# Side-chain chemistry at a nanobody interface with a winged helix-turn-helix regulator

The target was a winged helix-turn-helix transcriptional regulator from Eubacteriales, possibly a single domain of it, and the binder was a 113-residue nanobody.

Target: MRKRQTLMRAIGRARRAWDNHVKHVTLIEGIPDSYRTVLMFLLRHPGSTQRNIAEFAGITTSAVNQVVKNMQEESYVVKETDPVDKRNCKLHLTEKGTVIATEVFNKLDASDDAITTHFGAEKEAELIALLDELTEYIQEELL

Starting nanobody: QVQLQESGGGLVQPGGSLRLSCAASGTDDGLKFAGWYRQAPGKERELVASILYQGFTKYAESVEGRFTISRDNVKNTLYLQMNSLKPEDTAMYYCRDMFSGSWGQGTQVTVSS

In silico complex, binder last:
């Protein structure tokens, strides 16, 4: 049942569509969707801590710890012990983790390229600029 | 912003070799995840080879065993060694920094007798 069309409702629909697409890509690669954030973050930021991942993902360190534990058991990630402070374990993708992370990355990157091709670079840049302006207004003015 | 400059393209006979280079500037991180793409007239652009910072590489099936991707982290330069070139390898070749999404301008490779 549709309600009044607002800017934020339209953004919400687009975001949910993208999230469903991302979940579908992860599912096809044969891994839980919960692993995706850890895979993508560590692909870009090897040697990050669970706290770094939690802050990025906007979830608790406890939730990240459970996902990492499962991924470790399945040989997707390894912990590097910090010789100074063992509570600051650094995380790295294994070779198995790297293979699956690059496959997911490539599929999502191809999806991004398809969106750019559909809209054209000029229209896409204009939309991004408007979304940036909206974000700044919300953060700076609406408090 | 990452800026990428390809070089090394040209005209070569079948069975010949070429080495493409891609110099990166405007980044502190260098080419952490990078690849070579190609686009033949009337076809979609395709990934030819990619390399990740720890040395993990992938190749398109059509070039495996003939092409070798490599990276010089000191010079911040990506390479593609192309051996045993075939007419179907004729295309515009592009360097890409995968993490930033930046593209080079392209360098033409033509394999013709």
């Amino acid at each position: 049942m549709r309600k009044r069309q607002t800017l934020m409702r339209a953004i919400g629909r687009a975001r949910r569509a993208w999230d469903n697409h991302v979940k579908h890509v992860t599912l096809i690669e044969g891994i839980p969707d919960s692993y995706r954030t850890v895979l993508m973050f560590l692909l870009r930021h090897p040697g990050s801590t669970q706290r770094n991942i939690a802050e990025f993902a906007g979830i608790t360190t406890s939730a990240v710890n459970q996902v990492v534990k499962n991924m470790q058991e399945e040989s997707y990630v390894v912990k590097e012990t910090d010789p100074v402070d063992k509570r600051n374990c650094k995380l790295h993708l294994t070779e198995k983790g790297t293979v699956i992370a690059t496959e997911v990355f490539n599929k999502l990157d191809a999806s991004d390229d398809a969106i750019t091709t559909h809209f054209g670079a000029e229209k896409e840049a204009e939309l991004i600029a408007l979304l940036d302006e909206l974000t700044e207004y919300i953060q700076e003015e609406l408090l | 912003q990452v800026q990428l400059q390809e070089s090394g393209g040209g005209l070569v006979q079948p069975g010949g070799s070429l080495r493409l280079s891609c110099a990166a500037s405007g980044t502190d991180d260098g080419l952490k995840f990078a690849g070579w793409y190609r686009q033949a007239p009337g076809k979609e652009r395709e990934l030819v080879a990619s390399i990740l910072y720890q040395g993990f590489t992938k190749y398109a099936e059509s070039v495996e065993g003939r092409f070798t991707i490599s990276r010089d982290n000191v010079k911040n330069t990506l390479y593609l060694q192309m051996n045993s070139l075939k007419p179907e390898d004729t295309a515009m070749y592009y360097c890409r920094d995968m993490f930033s999404g930046s593209w080079g301008q392209g360098t033409q490779v033509t394999v013709s007798s």

The site comprised the target's helical residues Leu42 to Arg44, loop residue Pro46, and a helical stretch from Thr98 to Asp113. The nanobody met it with Phe33 in CDR1; Leu52, Tyr53, Phe56 and Lys58 in CDR2; and Arg96, Met98 and Phe99 in CDR3. Numbering is sequential along each chain and follows no antibody scheme.

All structures and effects on binding were computational predictions, and none was measured. Each variant was compared with its parent, the best design up to that point.

## The aromatic residues of the three loops

Tyr53Met/Met98Tyr was predicted to reduce affinity greatly. In the parent, Tyr53 hydrogen-bonded to the backbone of target Leu43 and lay against Pro46, while Met98 rested on target Phe105. The variant could not be placed reliably. Methionine lacks tyrosine's hydroxyl, and a ring at 98 may have crowded Phe105, but the two effects could not be separated.

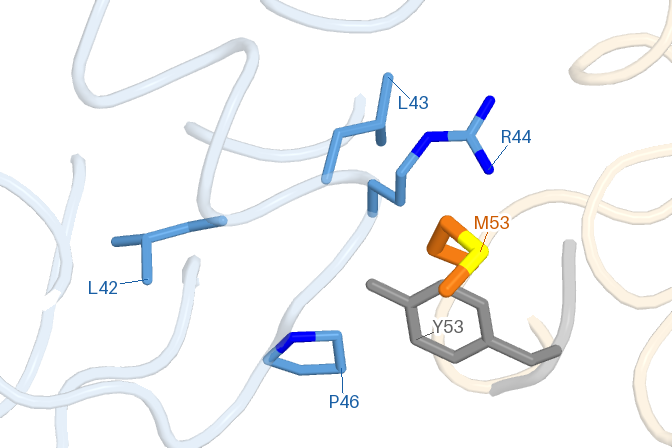
Tyr53Met near target Leu42, Leu43, Arg44 and Pro46, with the old side chain gray, the new one orange and target residues blue. In every panel, a dashed line is a polar contact in that particular model; the discussion ignores those that don't recur across predictions.

Applied to the same parent, Tyr53Val/Phe56Thr was predicted to be highly detrimental. Phe56 had covered target Thr98, Val99 and Thr102. Both edits put short, branched side chains in place of rings, probably leaving too little reach, and no credible complex emerged.

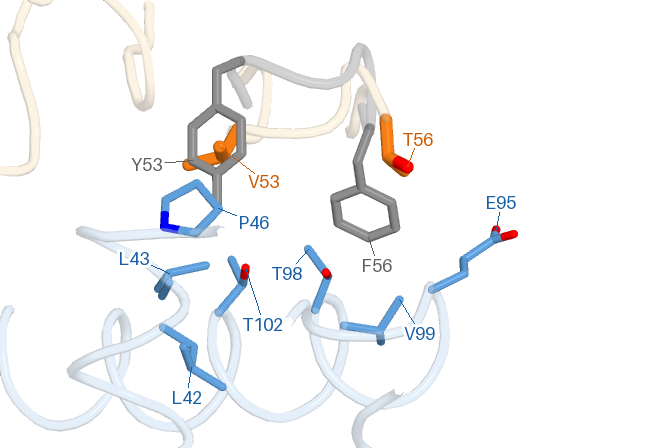
Tyr53Val/Phe56Thr with target Leu42, Leu43, Pro46, Thr98, Val99 and Thr102.

With Phe56Asn/Phe99Asp in place, predicted binding fell steeply. Phe99 had sat against target Leu43, Arg44 and Phe105, with a backbone hydrogen bond to Arg44. Small polar groups would cover these surfaces poorly, and any attraction between aspartate and Arg44 was not enough to give a dependable pose.

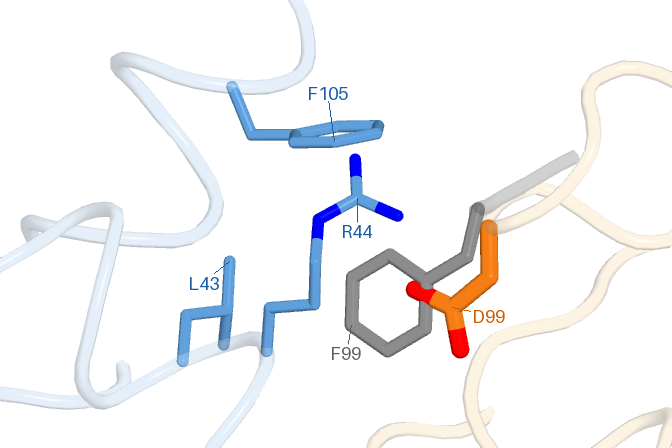
Phe99Asp, overlaid on the parent's pose, with target Leu43, Arg44 and Phe105.

Phe33Tyr/Phe56Tyr gave a predicted gain in affinity and became the parent. Tyr33 kept the phenylalanine's contacts with target Thr102 and Phe105 and added a hydrogen bond to Asn106. Tyr56 still covered Thr98, Val99 and Thr102. Adding a hydroxyl can supply a polar contact without sacrificing ring packing. The bond to Asn106 was a plausible source of the gain, although neither edit was made alone.

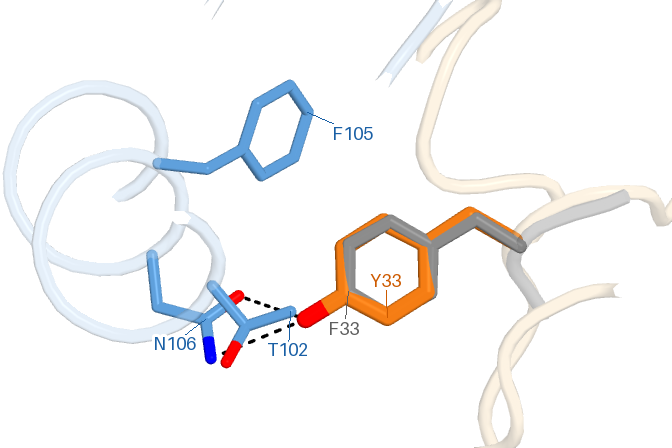
Phe33Tyr with target Thr102, Phe105 and Asn106.

Tyr56Ile was classed as strongly affinity-reducing in the prediction. Isoleucine kept the contact with target Thr98 but lost Val99 and Thr102, and a new contact between nanobody Leu52 and Thr98 did not compensate. Hydrophobicity alone seemed insufficient here, as the breadth of a ring was probably needed to span neighbouring turns of the helix.

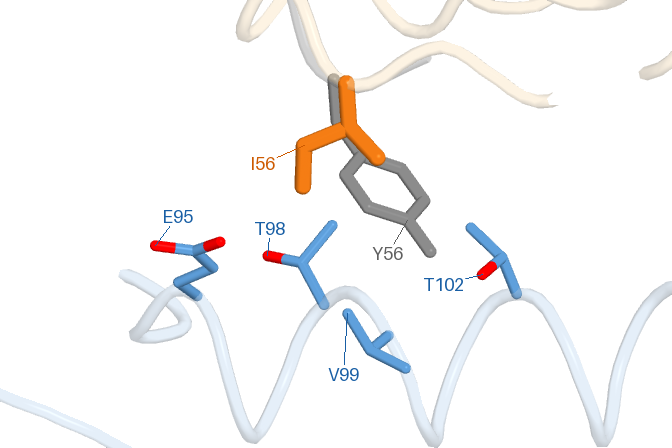
Tyr56Ile with target Glu95, Thr98, Val99 and Thr102.

Tyr33Ala was expected to be very harmful to binding. A methyl group could replace neither the ring against target Thr102 and Phe105 nor the hydroxyl that reached Asn106, and the model found no reliable arrangement of the two proteins.

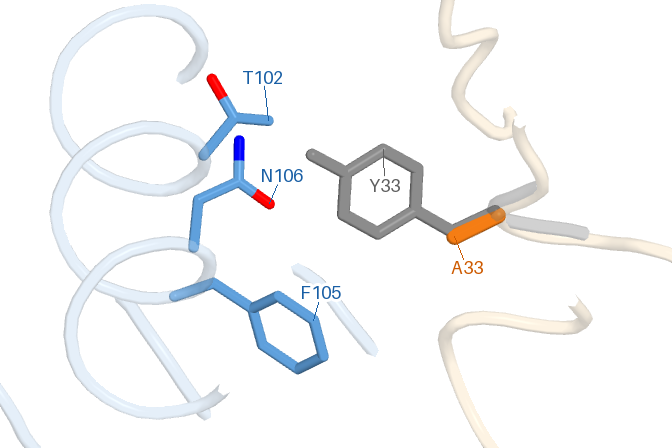
Tyr33Ala, overlaid on the parent's pose, with target Thr102, Phe105 and Asn106.

With Tyr53Phe, computed binding dropped sharply. The ring still touched target Pro46, but the hydrogen bond to the Leu43 backbone was gone. Nanobody Gln54 also lost a hydrogen bond it had made to target Thr98 in the parent, and Tyr56 lost contact with Thr102. Since only a hydroxyl had been removed, that group probably helped position CDR2 as a whole.

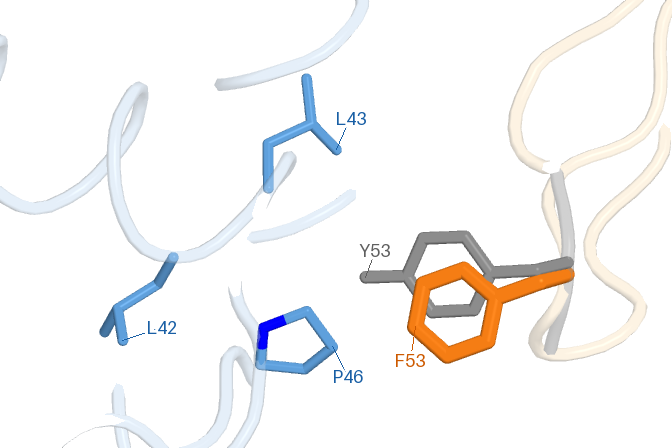
Tyr53Phe with target Leu42, Leu43 and Pro46.

Tyr33Arg/Tyr53Phe showed a large predicted loss of affinity, and its pose was uncertain. It removed the same hydroxyl at 53 and also put a flexible, charged chain where a ring had met target Thr102 and Phe105. Because Tyr53Phe was already damaging alone, the result said little about arginine itself.

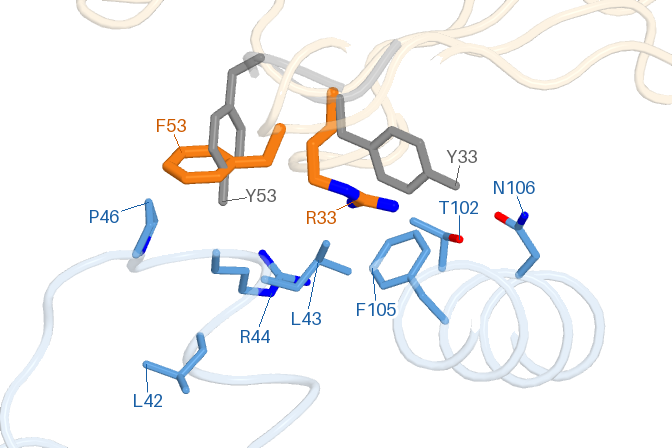
Tyr33Arg/Tyr53Phe, overlaid on the parent's pose, with target Leu42 to Arg44, Pro46, Thr102, Phe105 and Asn106.

## CDR3 and the polar contacts

Phe99Gly was predicted to be strongly affinity-reducing, and it yielded no trustworthy complex. The phenylalanine had joined the two parts of the site, touching target Leu43 and Arg44 on one side and Phe105 on the other. Glycine would leave that space empty and might also loosen the loop.

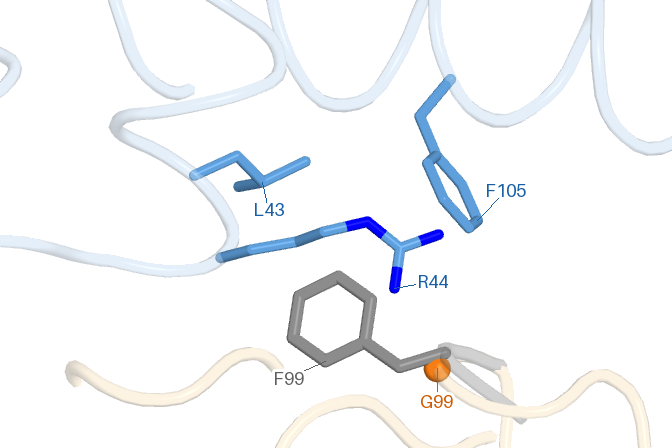
Phe99Gly, overlaid on the parent's pose, with target Leu43, Arg44 and Phe105.

Arg96Gly was likewise predicted to be severely detrimental. Arg96 had formed a salt bridge with target Asp109, and without it the nanobody could not be placed with confidence. The lost charge pair was a likely cause, although added flexibility at the base of CDR3 could have contributed.

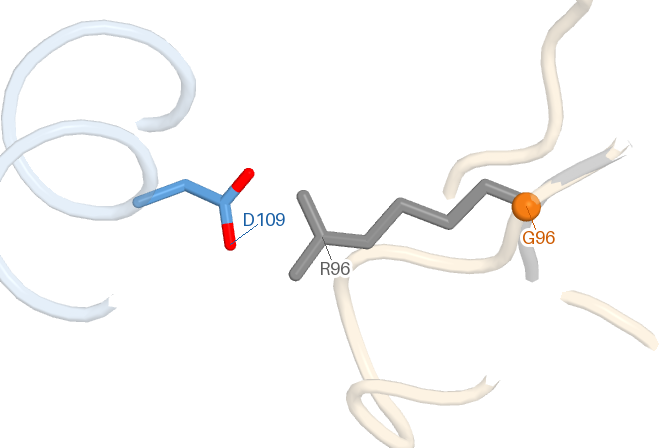
Arg96Gly, overlaid on the parent's pose, with target Asp109.

With Gln54Asn in CDR2, predicted binding rose, and the edit was carried forward. Shorter by one methylene, asparagine gave up the hydrogen bond to target Thr98 and only grazed that residue. The gains appeared elsewhere: nanobody Tyr53 added a hydrogen bond to the backbone of target Leu42 and settled against Leu43, while framework Arg45 formed a salt bridge with target Asp113. The local contacts did not explain the improvement, but the shorter side chain may have let the nanobody sit more favorably.

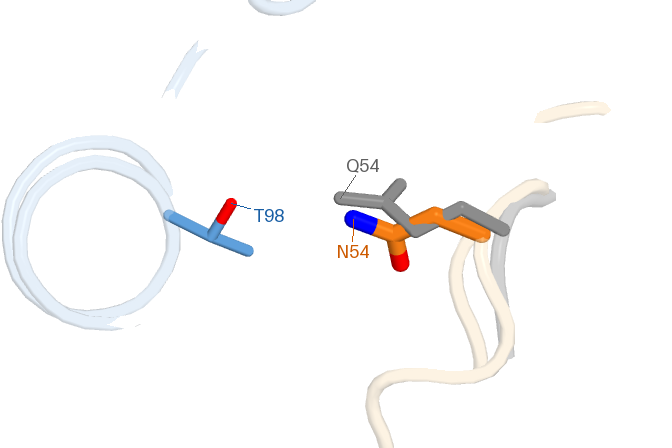
Gln54Asn with target Thr98.

Against this new parent, Lys58Tyr/Arg96Phe brought a heavy loss in computed affinity. Lys58 had paired with target Glu103, and Arg96 with Asp109. Uncharged rings could preserve neither salt bridge, and no convincing pose remained. The cost of changing Lys58 alone was not resolved.

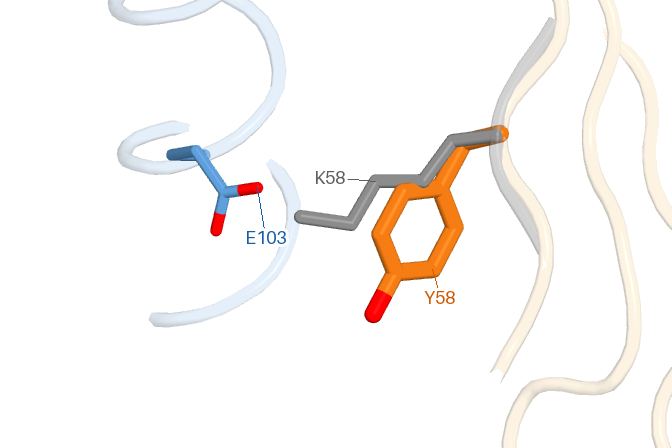
Lys58Tyr, overlaid on the parent's pose, with target Glu103.

## The surfaces around target Leu43, Thr102 and Phe105

Tyr53Trp/Phe99Trp was predicted to weaken affinity greatly. Both parent rings touched target Leu43, and Tyr53 also bonded to the backbone of Leu42 and Leu43. Tryptophan retained aromatic character but added bulk and lacked the hydroxyl. Either crowding or lost hydrogen bonding might explain why the pose became unreliable.

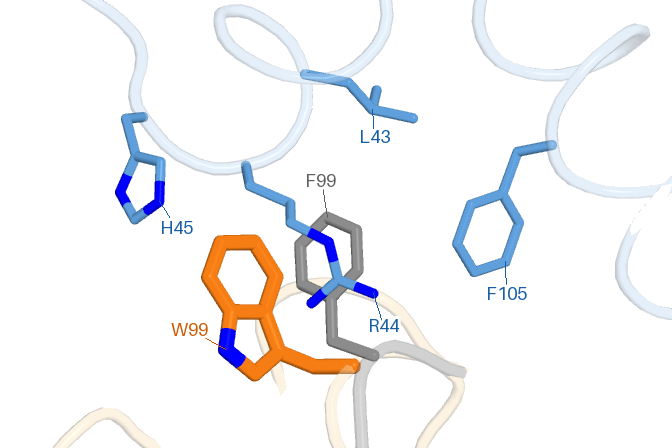
Phe99Trp, overlaid on the parent's pose, with target Leu43, Arg44, His45 and Phe105.

Tyr33Val/Phe99Leu was expected to be highly unfavorable for binding, and it gave no well-defined complex. Both rings had lain against target Phe105. Their smaller aliphatic replacements probably fitted it less well, and valine could not hydrogen-bond to Asn106. Neither edit could be blamed individually.

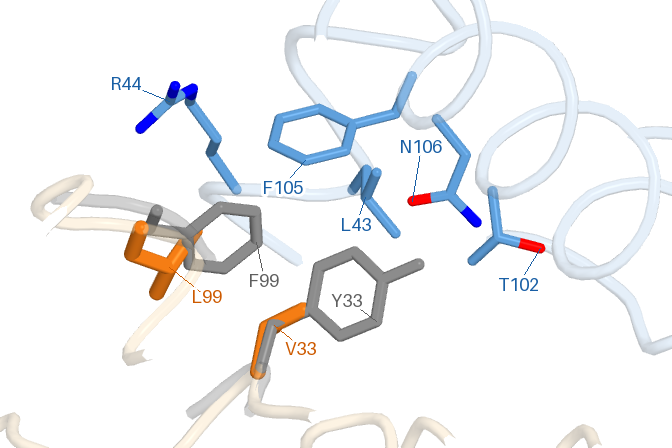
Tyr33Val/Phe99Leu, overlaid on the parent's pose, with target Leu43, Arg44, Thr102, Phe105 and Asn106.

With Tyr56Phe/Lys58Ser, modelled binding fell a long way, leaving no dependable pose. Phenylalanine at 56 had covered target Thr98, Val99 and Thr102 in the starting design, so suspicion fell mainly on serine, which could not maintain the salt bridge to Glu103. A role for the Tyr56 hydroxyl was not excluded.

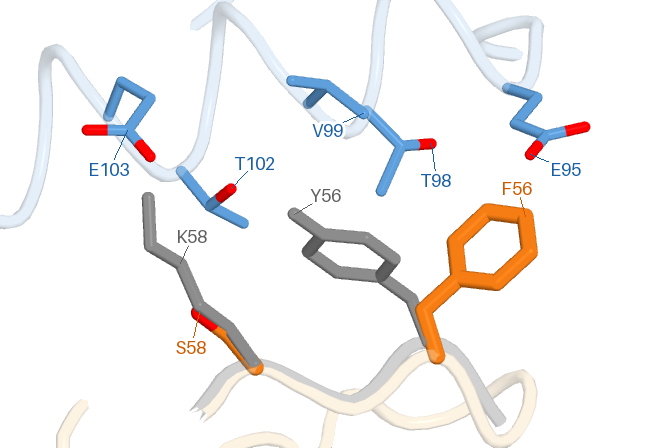
Tyr56Phe/Lys58Ser, overlaid on the parent's pose, with target Glu95, Thr98, Val99, Thr102 and Glu103.

Met98Trp produced a large predicted loss of affinity. Flexible methionine had fitted against target Phe105, whereas the tryptophan variant could not be positioned reliably. A bulky, rigid ring may not fit there, an inference also consistent with the earlier variant carrying Met98Tyr.

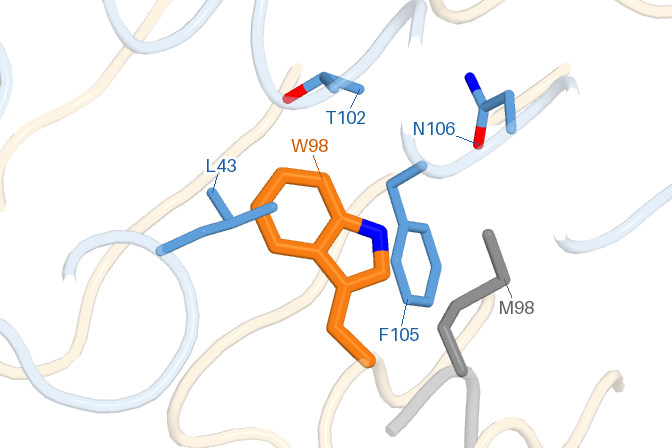
Met98Trp with target Leu43, Thr102, Phe105 and Asn106.

## The resulting interface

The best design carried Phe33Tyr/Gln54Asn/Phe56Tyr and was predicted to bind far better than the starting nanobody.

Final nanobody: QVQLQESGGGLVQPGGSLRLSCAASGTDDGLKYAGWYRQAPGKERELVASILYNGYTKYAESVEGRFTISRDNVKNTLYLQMNSLKPEDTAMYYCRDMFSGSWGQGTQVTVSS

Its interface was modelled with confidence. Alongside the loop contacts, framework Tyr37 hydrogen-bonded to target Asp109 and framework Arg45 paired with Asp113, although neither nanobody residue was edited.

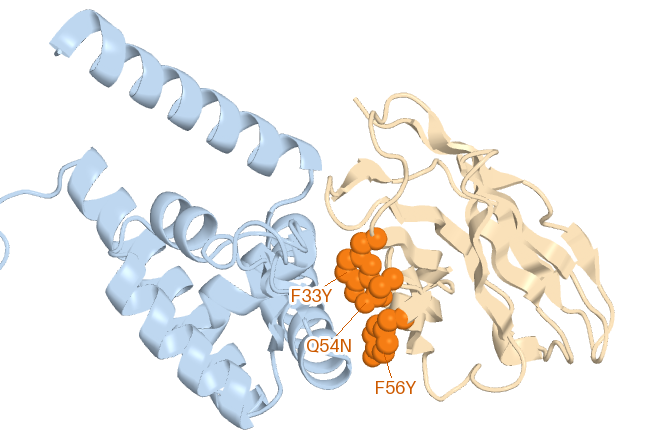
The whole final complex, with the target pale blue, the nanobody pale orange and side chains that differ from the start as orange spheres.

## What the target asks of a binder

The predictions favored aromatic side chains of particular sizes: tyrosine at nanobody position 33 to cover target Thr102 and Phe105 and reach Asn106, a ring at 56 to span Thr98, Val99 and Thr102, and phenylalanine at 99 to link Leu43 and Arg44 with Phe105. Position 53 needed tyrosine, with its hydroxyl directed at the backbone of Leu42 and Leu43. Flexible methionine suited position 98, and asparagine was preferred to glutamine at 54.

They also favored positive charge opposite the target's acidic residues, most clearly Arg96 against Asp109, with weaker evidence for Lys58 against Glu103 and only a modelled contact for Arg45 against Asp113. The changes to avoid were replacing the interface rings with small or aliphatic side chains, removing the Tyr53 hydroxyl, breaking the salt bridges, and introducing tryptophan at 98 or at 53 and 99 together.